Designing a minibinder against a Holdemania transglutaminase-like protein

The target is a transglutaminase-like protein from Holdemania, possibly a single domain of it.

Target sequence: MCYNEKEKGGVQILKIRRWLVLALLLSACGSSGKPSSAQEYPTPTEETPSPTPAEIHLPEASGSVVMGDDLIQIDASHADQGYIMVKTLSPQHRRLKLKVIKDGEEYPYDIDQDGNYITYPLTLGSGQYEIRGYENIEGSRYAVLFKQTLDVQLSGETLPFLYPNQIVNYTPQSASVLKSFELTQDCRTELERVLTVYNYVVKHVSYDWDKAEEVKDQYVLPVVDDTLAQGKGICFDYAALMSTMLRVQQIPTRLITGYVDEGYHAWVEVYVRGAGWINPEIYFEKETWTRLDPTYASTQMKYNGQYQDKYRY

Starting binder: MRREERERRLEERKERYSELLKEQKEINEGLDEEEQRLFAVRYAVMYPPEFDEFDFLDEDDEEYKELIAR

In silico complex, binder last:
């Protein structure tokens, strides 16, 4: 039975918990991949060109492929880049929702009604998607407004994870984007940029228990510049800030929400071209997604349980 | 049928979520502020978005048909 799960009591429990936490933080974390000691392998040194702000992937509503109904407009002109853009044509008092569906997997989103195009990622690969719009009728009940089929041939499998979207939301002027370029200005390799951003997020952000209590009964999207400015957030905020800072460095990064042993959680996966160790515990294989959990990394505890993806953004 | 099974599964997930929040609260109440930071982040859970997405009605649902028929 895991000591950390359900023990209660006085001084003895506090002493045991403190020792277990310290021991777990000092112990090597088990990770999949190469099992060797980091000190026995040289760090890869392949240099890559430094990314620039002009290279930031930005979505565009070009108007060449438009669908939806008389209430909700979808621009799918750049679906091959891994996104669609959606806006409302007139304000509605009722909530509106979008579903992005492929192969039985359904991704629900709220539709913002400020009249601007908002980006939604096509994260289920190439193939036939169905896009559905819905209007709230009562409580948690939503009625269909439209169903549209969209055939998608992605120009690259990692492209959806290089653009901002409703979940990982930024502009070139976001403070978080500017911070990413400031932090990485002297980095020479892709892995150095990953390590630099990872270490910054882990060190700069502390867990916000007040926010966790405030949002315990509702789904609240991250605002990355608030996380940066306040230096605190919940797991969703950690993952969103890290995703923002890496995507603008041309490093595909998936924000994942799903289940860990303790419940619903958020983390990232990072796709790199070069292989190597970034620290004694984390090895990257080239052209492969590697899981990083900045929330757990920001503590002195190691999580060694299961991760089950639900949504990727 | 399909709705009843979805409602049952959703209620089970909400009960598990509520139990996890209760467990975390009990643990945190037994810890000082520093210990909460070191230990309780293990229970750093967030609200599952699927709790809000239960009842999407389309053309095949009886309730949708009733709405259109009014």
């Amino acid at each position: 039975m895991c000591y950390n799960e359900k023990e209660k009591g006085g001084v003895q429990i506090l002493k045991i918990r403190r020792w277990l936490v310290l021991a777990l933080l000092l112990s090597a974390c088990g990770s999949s991949g190469k099992p060797s000691s980091a000190q026995e392998y040289p760090t890869p040194t392949e240099e890559t060109p430094s990314p620039t702000p002009a290279e930031i992937h930005l979505p565009e509503a070009s108007g060449s492929v438009v669908m939806g109904d008389d209430l909700i407009q979808i621009d799918a002109s750049h679906a091959d880049q891994g996104y669609i853009m959606v806006k409302t044509l007139s304000p509605q008092h009722r909530r509106l929702k979008l579903k992005v569906i492929k192969d039985g997997e359904e991704y629900p989103y709220d539709i913002d009604q400020d009249g601007n195009y908002i980006t939604y990622p096509l994260t289920l690969g190439s193939g036939q998607y169905e896009i559905r719009g819905y209007e709230n009728i009562e409580g948690s009940r939503y009625a269909v407004l439209f169903k549209q089929t969209l055939d998608v041939q992605l120009s690259g499998e990692t492209l959806p994870f290089l653009y901002p979207n409703q979940i990982v939301n930024y502009t070139p002027q976001s403070a978080s984007v500017l911070k990413s370029f400031e932090l990485t200005q002297d980095c020479r390799t892709e892995l150095e940029r990953v390590l630099t951003v990872y270490n910054y997020v882990v060190k700069h952000v502390s867990y916000d228990w007040d926010k966790a209590e405030e949002v315990k009964d509702q789904y609240v999207l991250p605002v990355v510049d608030d996380t940066l400015a306040q230096g605190k957030g919940i797991c969703f905020d950690y993952a969103a800030l890290m995703s923002t800072m890496l995507r603008v460095q041309q490093i595909p990064t998936r924000l994942i929400t799903g289940y860990v042993d303790e419940g619903y959680h958020a983390w990232v996966e990072v796709y790199v071209r070069g292989a190597g160790w970034i620290n004694p515990e984390i090895y990257f294989e080239k052209e492969t997604w590697t899981r990083l959990d900045p929330t757990y990394a920001s503590t002195q505890m190691k999580y060694n349980g299961q991760y089950q993806d639900k949504y990727r953004y | 049928m399909r709705r009843e099974e979805r409602e049952r599964r959703l209620e089970e997930r909400k009960e598990r979520y509520s139990e996890l929040l209760k467990e975390q609260k009990e643990i945190n109440e037994g810890l000082d502020e520093e210990e909460q930071r070191l230990f309780a982040v293990r229970y750093a859970v967030m609200y599952p978005p699927e709790f809000d997405e239960f009842d999407f009605l389309d053309e095949d649902d009886e309730e949708y048909k009733e709405l259109i028929a009014r």

All structures and binding effects here come from computation rather than measurement.

Problem: Is the E50Q+D58W mutant predicted to strengthen or weaken binding?

Solution: It is predicted to weaken it greatly, so the starting binder remains the working design. In the binder's loops, E50 forms a salt bridge with target K310 and a hydrogen bond with target Y259, while D58 rests against target K147. The mutant cannot be placed reliably, perhaps because both swaps remove negative charge beside lysines.

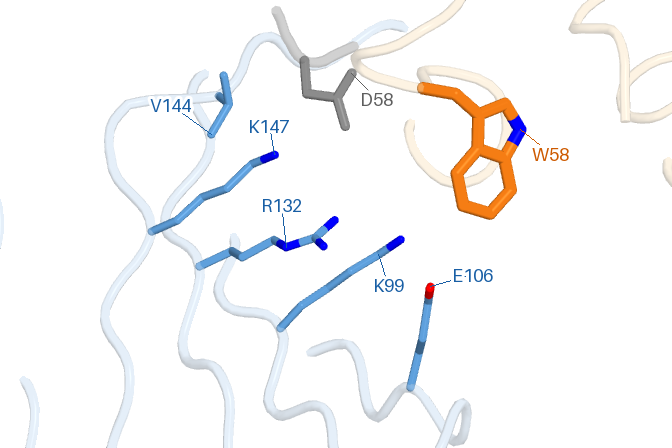
D58W laid onto the earlier pose, with the old side chain gray, the new one orange, and target residues including R132 and K147 blue. Throughout, dashed lines are the polar contacts of just the one model drawn; the text goes by what most predictions agree on, which may be fewer bonds.

Problem: Is A44L+Y47P expected to enhance or reduce affinity?

Solution: It is expected to reduce it. In the binder's central loop, L44 adds contact with target T295, Y296 and T299, while P47 gives up target D217 and Y219. The binder shifts and loses the polar bonds of its Y17 and E50, which may outweigh the added packing.

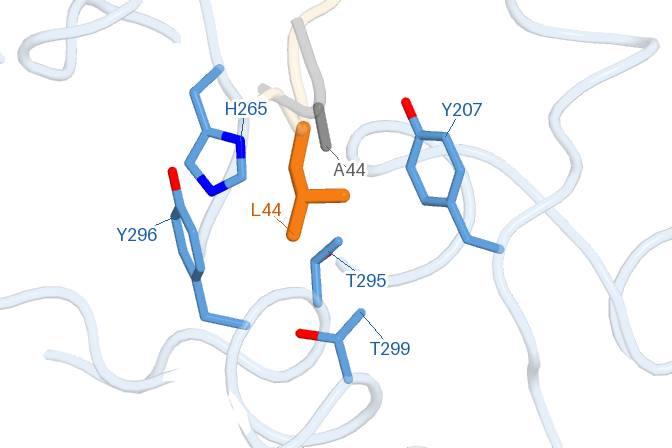
A44L with target Y207, H265, Y296 and T299.

Problem: Does I27V+R37L+R42K compromise predicted binding relative to the working design?

Solution: Yes, it does, and no dependable pose emerges. Binder I27 and R37 hardly engage the target, but R42, in the second helix, forms a salt bridge with target E262. Lysine keeps the charge with less reach, a possible but unisolated cause.

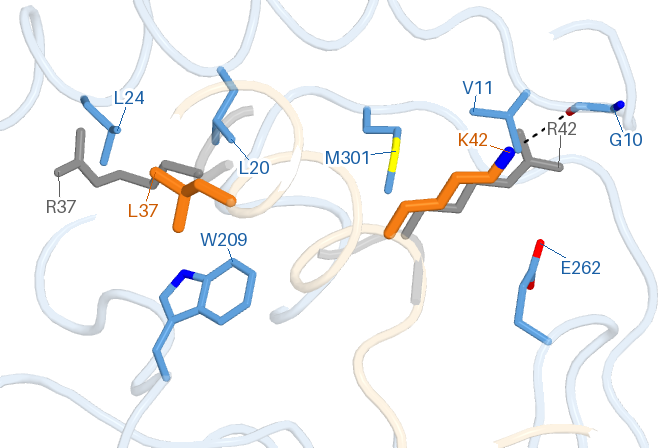
R42K and R37L with target W209, E262 and M301.

Problem: Does V41I+M46P+Y47A weaken or strengthen modelled binding?

Solution: It weakens it, and the binder docks differently. Binder M46 originally nestles among target C235, F236, Y264 and H265, bonding backbone to backbone with Y264. Proline, shorter and lacking an amide hydrogen, loses that bond. Binder positions 41 and 47 also leave their partners, so the cause may be shared.

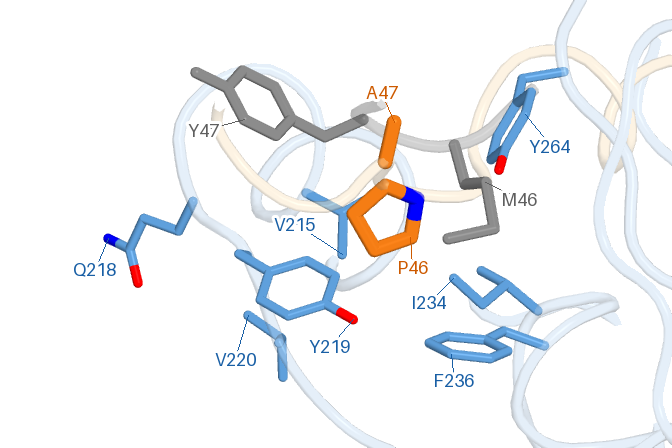
M46P and Y47A with target V215, Y219, F236 and Y264.

Problem: Does R37Y+R42L+F56R represent an improvement in predicted binding?

Solution: No, it is a large regression, with no trustworthy placement. Binder F56, on the strand, lies against target K97, K99, Y134 and Y142, where the lysines would probably repel arginine. R42L also removes the charge that pairs with target E262.

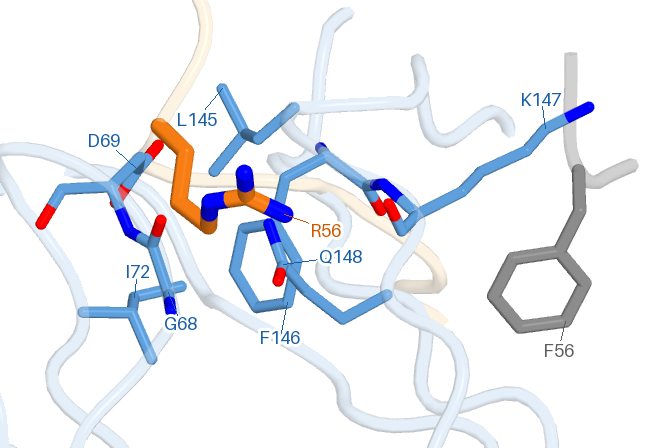
F56R laid onto the earlier pose, with target D69, F146 and K147.

Problem: Is Q36L+L38F predicted to strengthen or weaken binding?

Solution: It is predicted to weaken it. In the binder's second helix, Q36 only grazes target W209, and L38 brushes target V21 and T299 to M301. The mutant's position is uncertain, and such light contacts do not explain the loss.

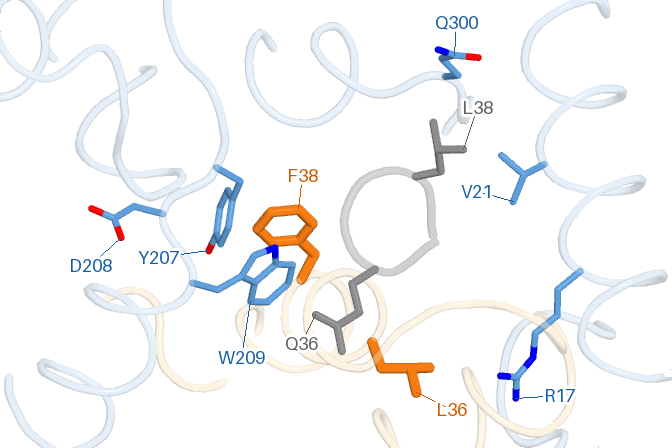
L38F and Q36L laid onto the earlier pose, with target V21, W209 and Q300.

Problem: Is Y47N+E53M expected to enhance or reduce affinity?

Solution: It is expected to reduce it. In the binder's central loop, Y47 lies along target D217 to Y219, and E53 meets target P108. Asparagine may cover its patch poorly, but without a reliable pose the cause stays open.

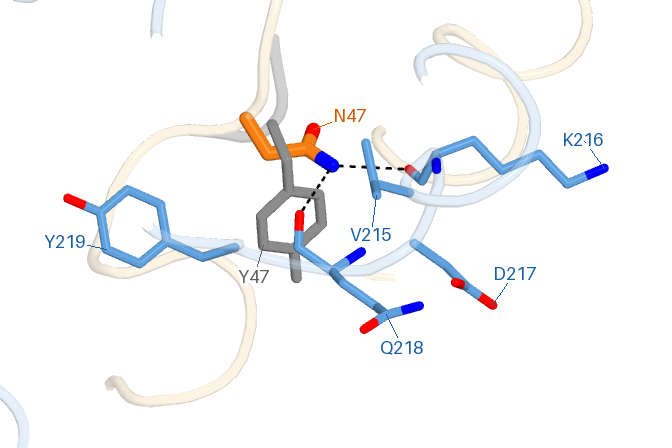
Y47N with target V215 to Y219.

Problem: Does D32N+R37T+P49D compromise computed binding?

Solution: Yes, severely, leaving no credible pose. Binder D32 and R37 make little contact, whereas loop residue P49 sits among target Y219, Y264 and Y311. A charged aspartate probably suits that aromatic patch less than proline's rigid, nonpolar ring.

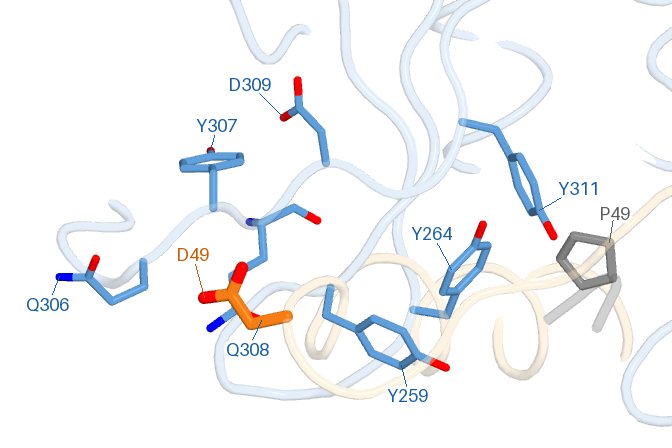
P49D laid onto the earlier pose, with target Y259, Y264 and Y311.

Problem: Does F39S+D55W+Y64V weaken or strengthen predicted binding?

Solution: It weakens it sharply, and the docking becomes uncertain. Binder D55 lies beside target R141 and pairs its strand backbone with target Y142, so tryptophan may spoil a charge match. The other swaps shrink helical aromatics: binder F39 against target V21, and binder Y64 against target A143 and V144.

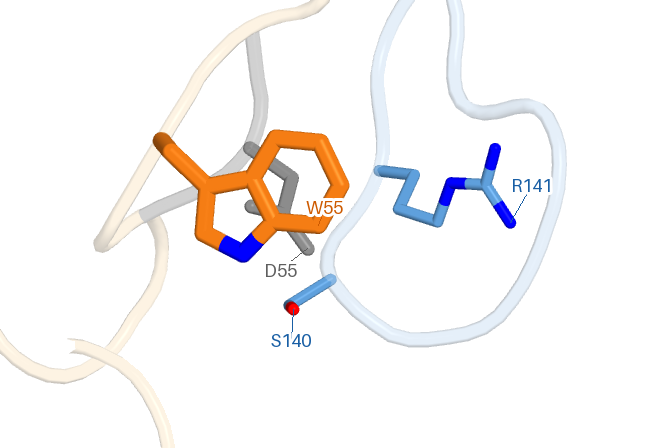
D55W with target S140 and R141.

Problem: Does F56M+L57G improve modelled binding?

Solution: No, it is a regression, without a settled pose. The backbone of binder L57 pairs with target Y142 and V144. Flexible glycine may loosen that strand, while F56M removes the ring lying against target Y134 and Y142.

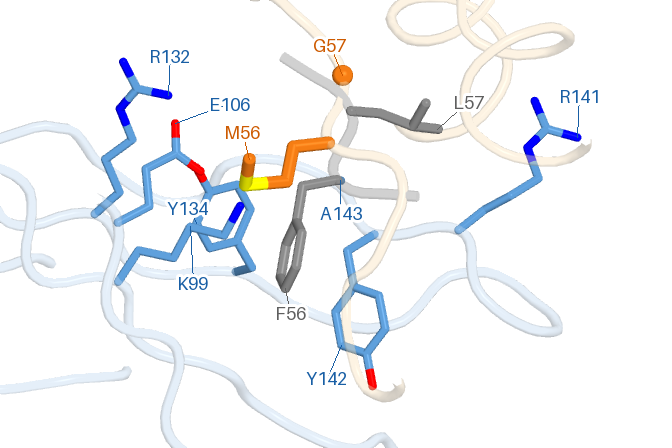
F56M and L57G with target K99, Y134 and Y142.

Problem: Is Y47P+D52Y predicted to strengthen or weaken binding?

Solution: It is predicted to strengthen it, and this mutant becomes the working design. Binder loop residue D52 only skims the target, but Y52 hydrogen-bonds to the backbone of target V215 and covers target Q218 and Y219, former partners of binder Y47. Binder P47 now meets V215, and as the pose shifts, binder S18 gains a hydrogen bond to target K216. Since Y47P fares worse alongside A44L, the new tyrosine may be what makes it workable.

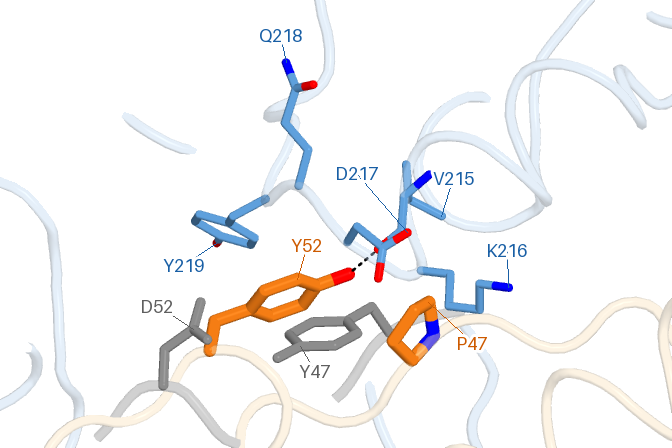
Y47P and D52Y with target V215 to Y219.

Problem: Is L20P+L21Q+F56V expected to enhance or reduce affinity?

Solution: It is expected to reduce it, and the binder sits differently. Binder position 21 leaves target W209, A212 and E213, and V56 keeps only target Y134 from the phenylalanine's partners. Proline at 20 may also distort the binder's first helix.

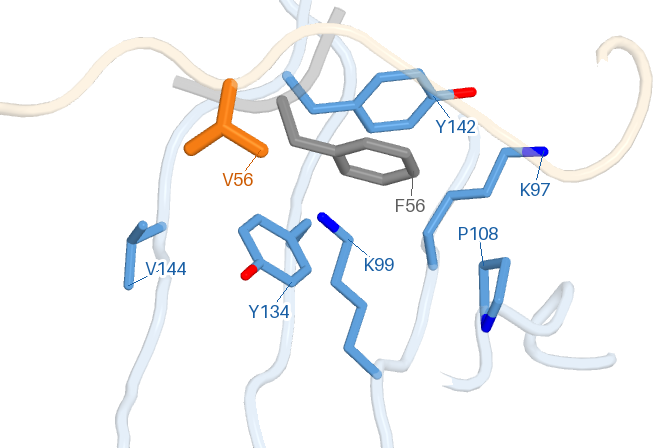
F56V with target K97, K99, Y134 and Y142.

Problem: Does Y43K+F51Q compromise predicted binding relative to the working design?

Solution: Yes, it compromises it. Binder position 43, ending the second helix, still touches target E262, and loop residue Q51 gains a hydrogen bond to target Y311. However, the binder moves, and its Y17 and S18 lose their bonds to target A212 and K216, plausibly the greater cost.

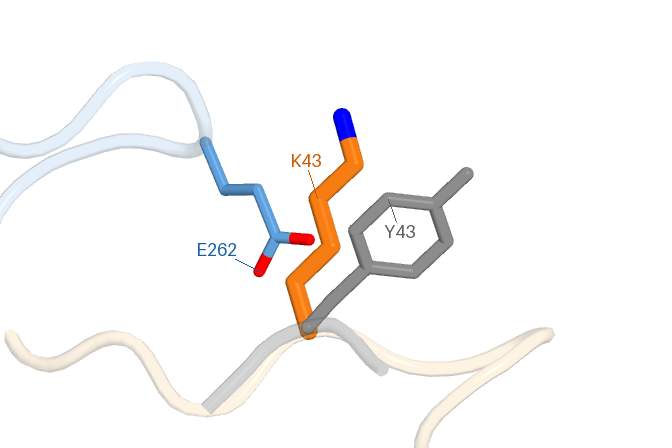
Y43K with target E262.

Problem: Does N28Y+V41I+A44L weaken or strengthen computed binding?

Solution: It strengthens it greatly, and all three swaps join the working design. In the binder's first helix, Y28 leans on target W209, which asparagine scarcely reaches. Binder position 41 moves from target Y207, W209 and T299 to V202 and Y238, while binder L44 covers Y207 and W209. Larger hydrophobic side chains seem to fill this surface better in the shifted pose. No swap is isolated, and V41I and A44L each appear in an earlier losing mutant, so context probably matters.

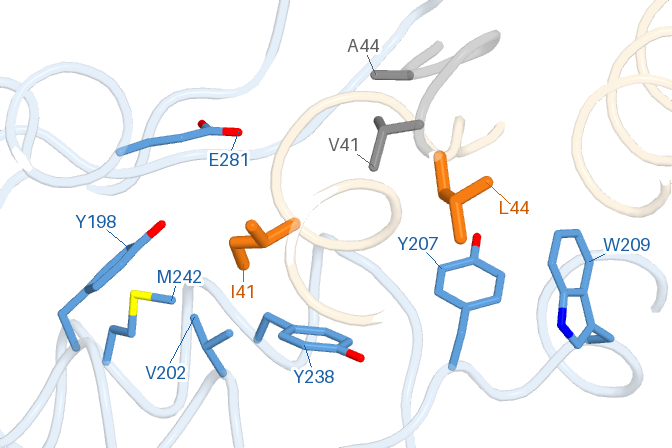
V41I and A44L, with the old binder laid onto the new pose, beside target V202, Y207, W209 and Y238.

Problem: Does M46G+P47A+Y52D represent an improvement in predicted binding?

Solution: No, it is a large regression. Binder G46 only brushes the pocket around target C235, F236 and Y264, and binder D52 loses the hydrogen bond to target V215. Binder A47 moves to target T257 and Y264. An emptier pocket and a floppier loop are likely contributors.

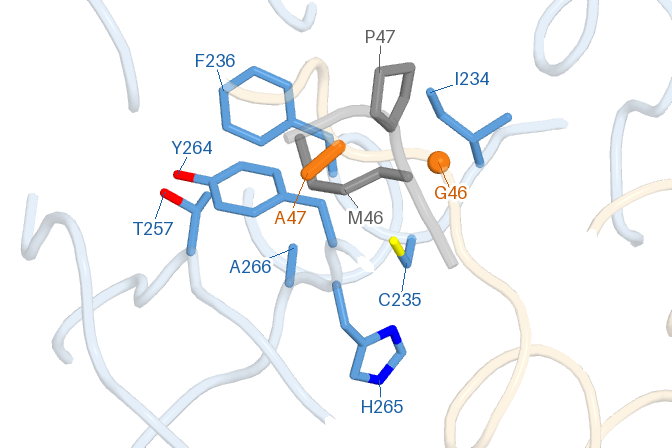
M46G and P47A with target C235, F236, Y264 and H265.

Problem: Is Y43F+F51E+Y52D predicted to strengthen or weaken binding?

Solution: Neither; predicted binding stays about the same, and the working design is kept. Binder F43 gains contact with target V260, Y296 and Y303, and binder E51 forms a salt bridge with target K97, though close to the like-charged target D110. Binder D52 trades the tyrosine's contacts for a hydrogen bond to target Y311. Gains and losses appear to cancel.

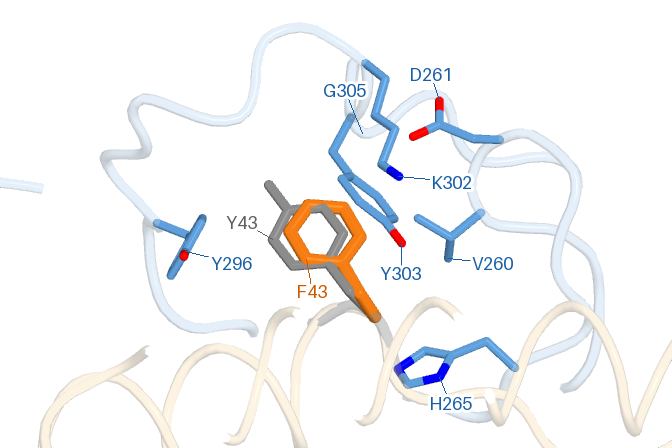
Y43F with target V260, Y296 and Y303.

The best design overall is N28Y+V41I+A44L+Y47P+D52Y, which has a confidently modelled interface and is predicted to bind far better than the start.

Final binder: MRREERERRLEERKERYSELLKEQKEIYEGLDEEEQRLFAIRYLVMPPPEFYEFDFLDEDDEEYKELIAR

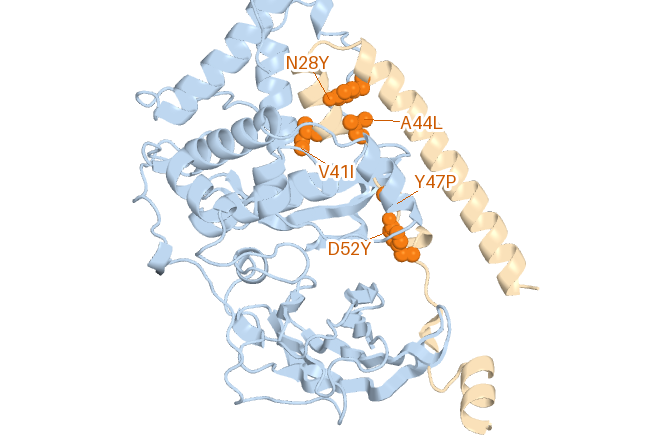
The final complex, with the target pale blue, the binder pale orange, and side chains that differ from the start as orange spheres.

The predictions favor a central binder loop rich in nonpolar side chains: a long methionine at 46 in the pocket of target C235, F236 and Y264, and proline at 49 against target tyrosines. Proline at 47 is favored together with tyrosine at 52, although that tyrosine can go without net loss when 43 and 51 also change. Binder Y28, I41 and L44 are favored as a group over target V202, Y207, W209 and Y238.

They also favor an intact binder strand from 55 to 57, paired with the target backbone around Y142, with an aromatic ring at 56 and acidic neighbors facing target R141 and K147. Judging from combined swaps, the changes to avoid are shortening binder M46, replacing F56, putting charge at 49 or glycine at 57, and accepting new contacts that pull the first helix away from target A212 and K216.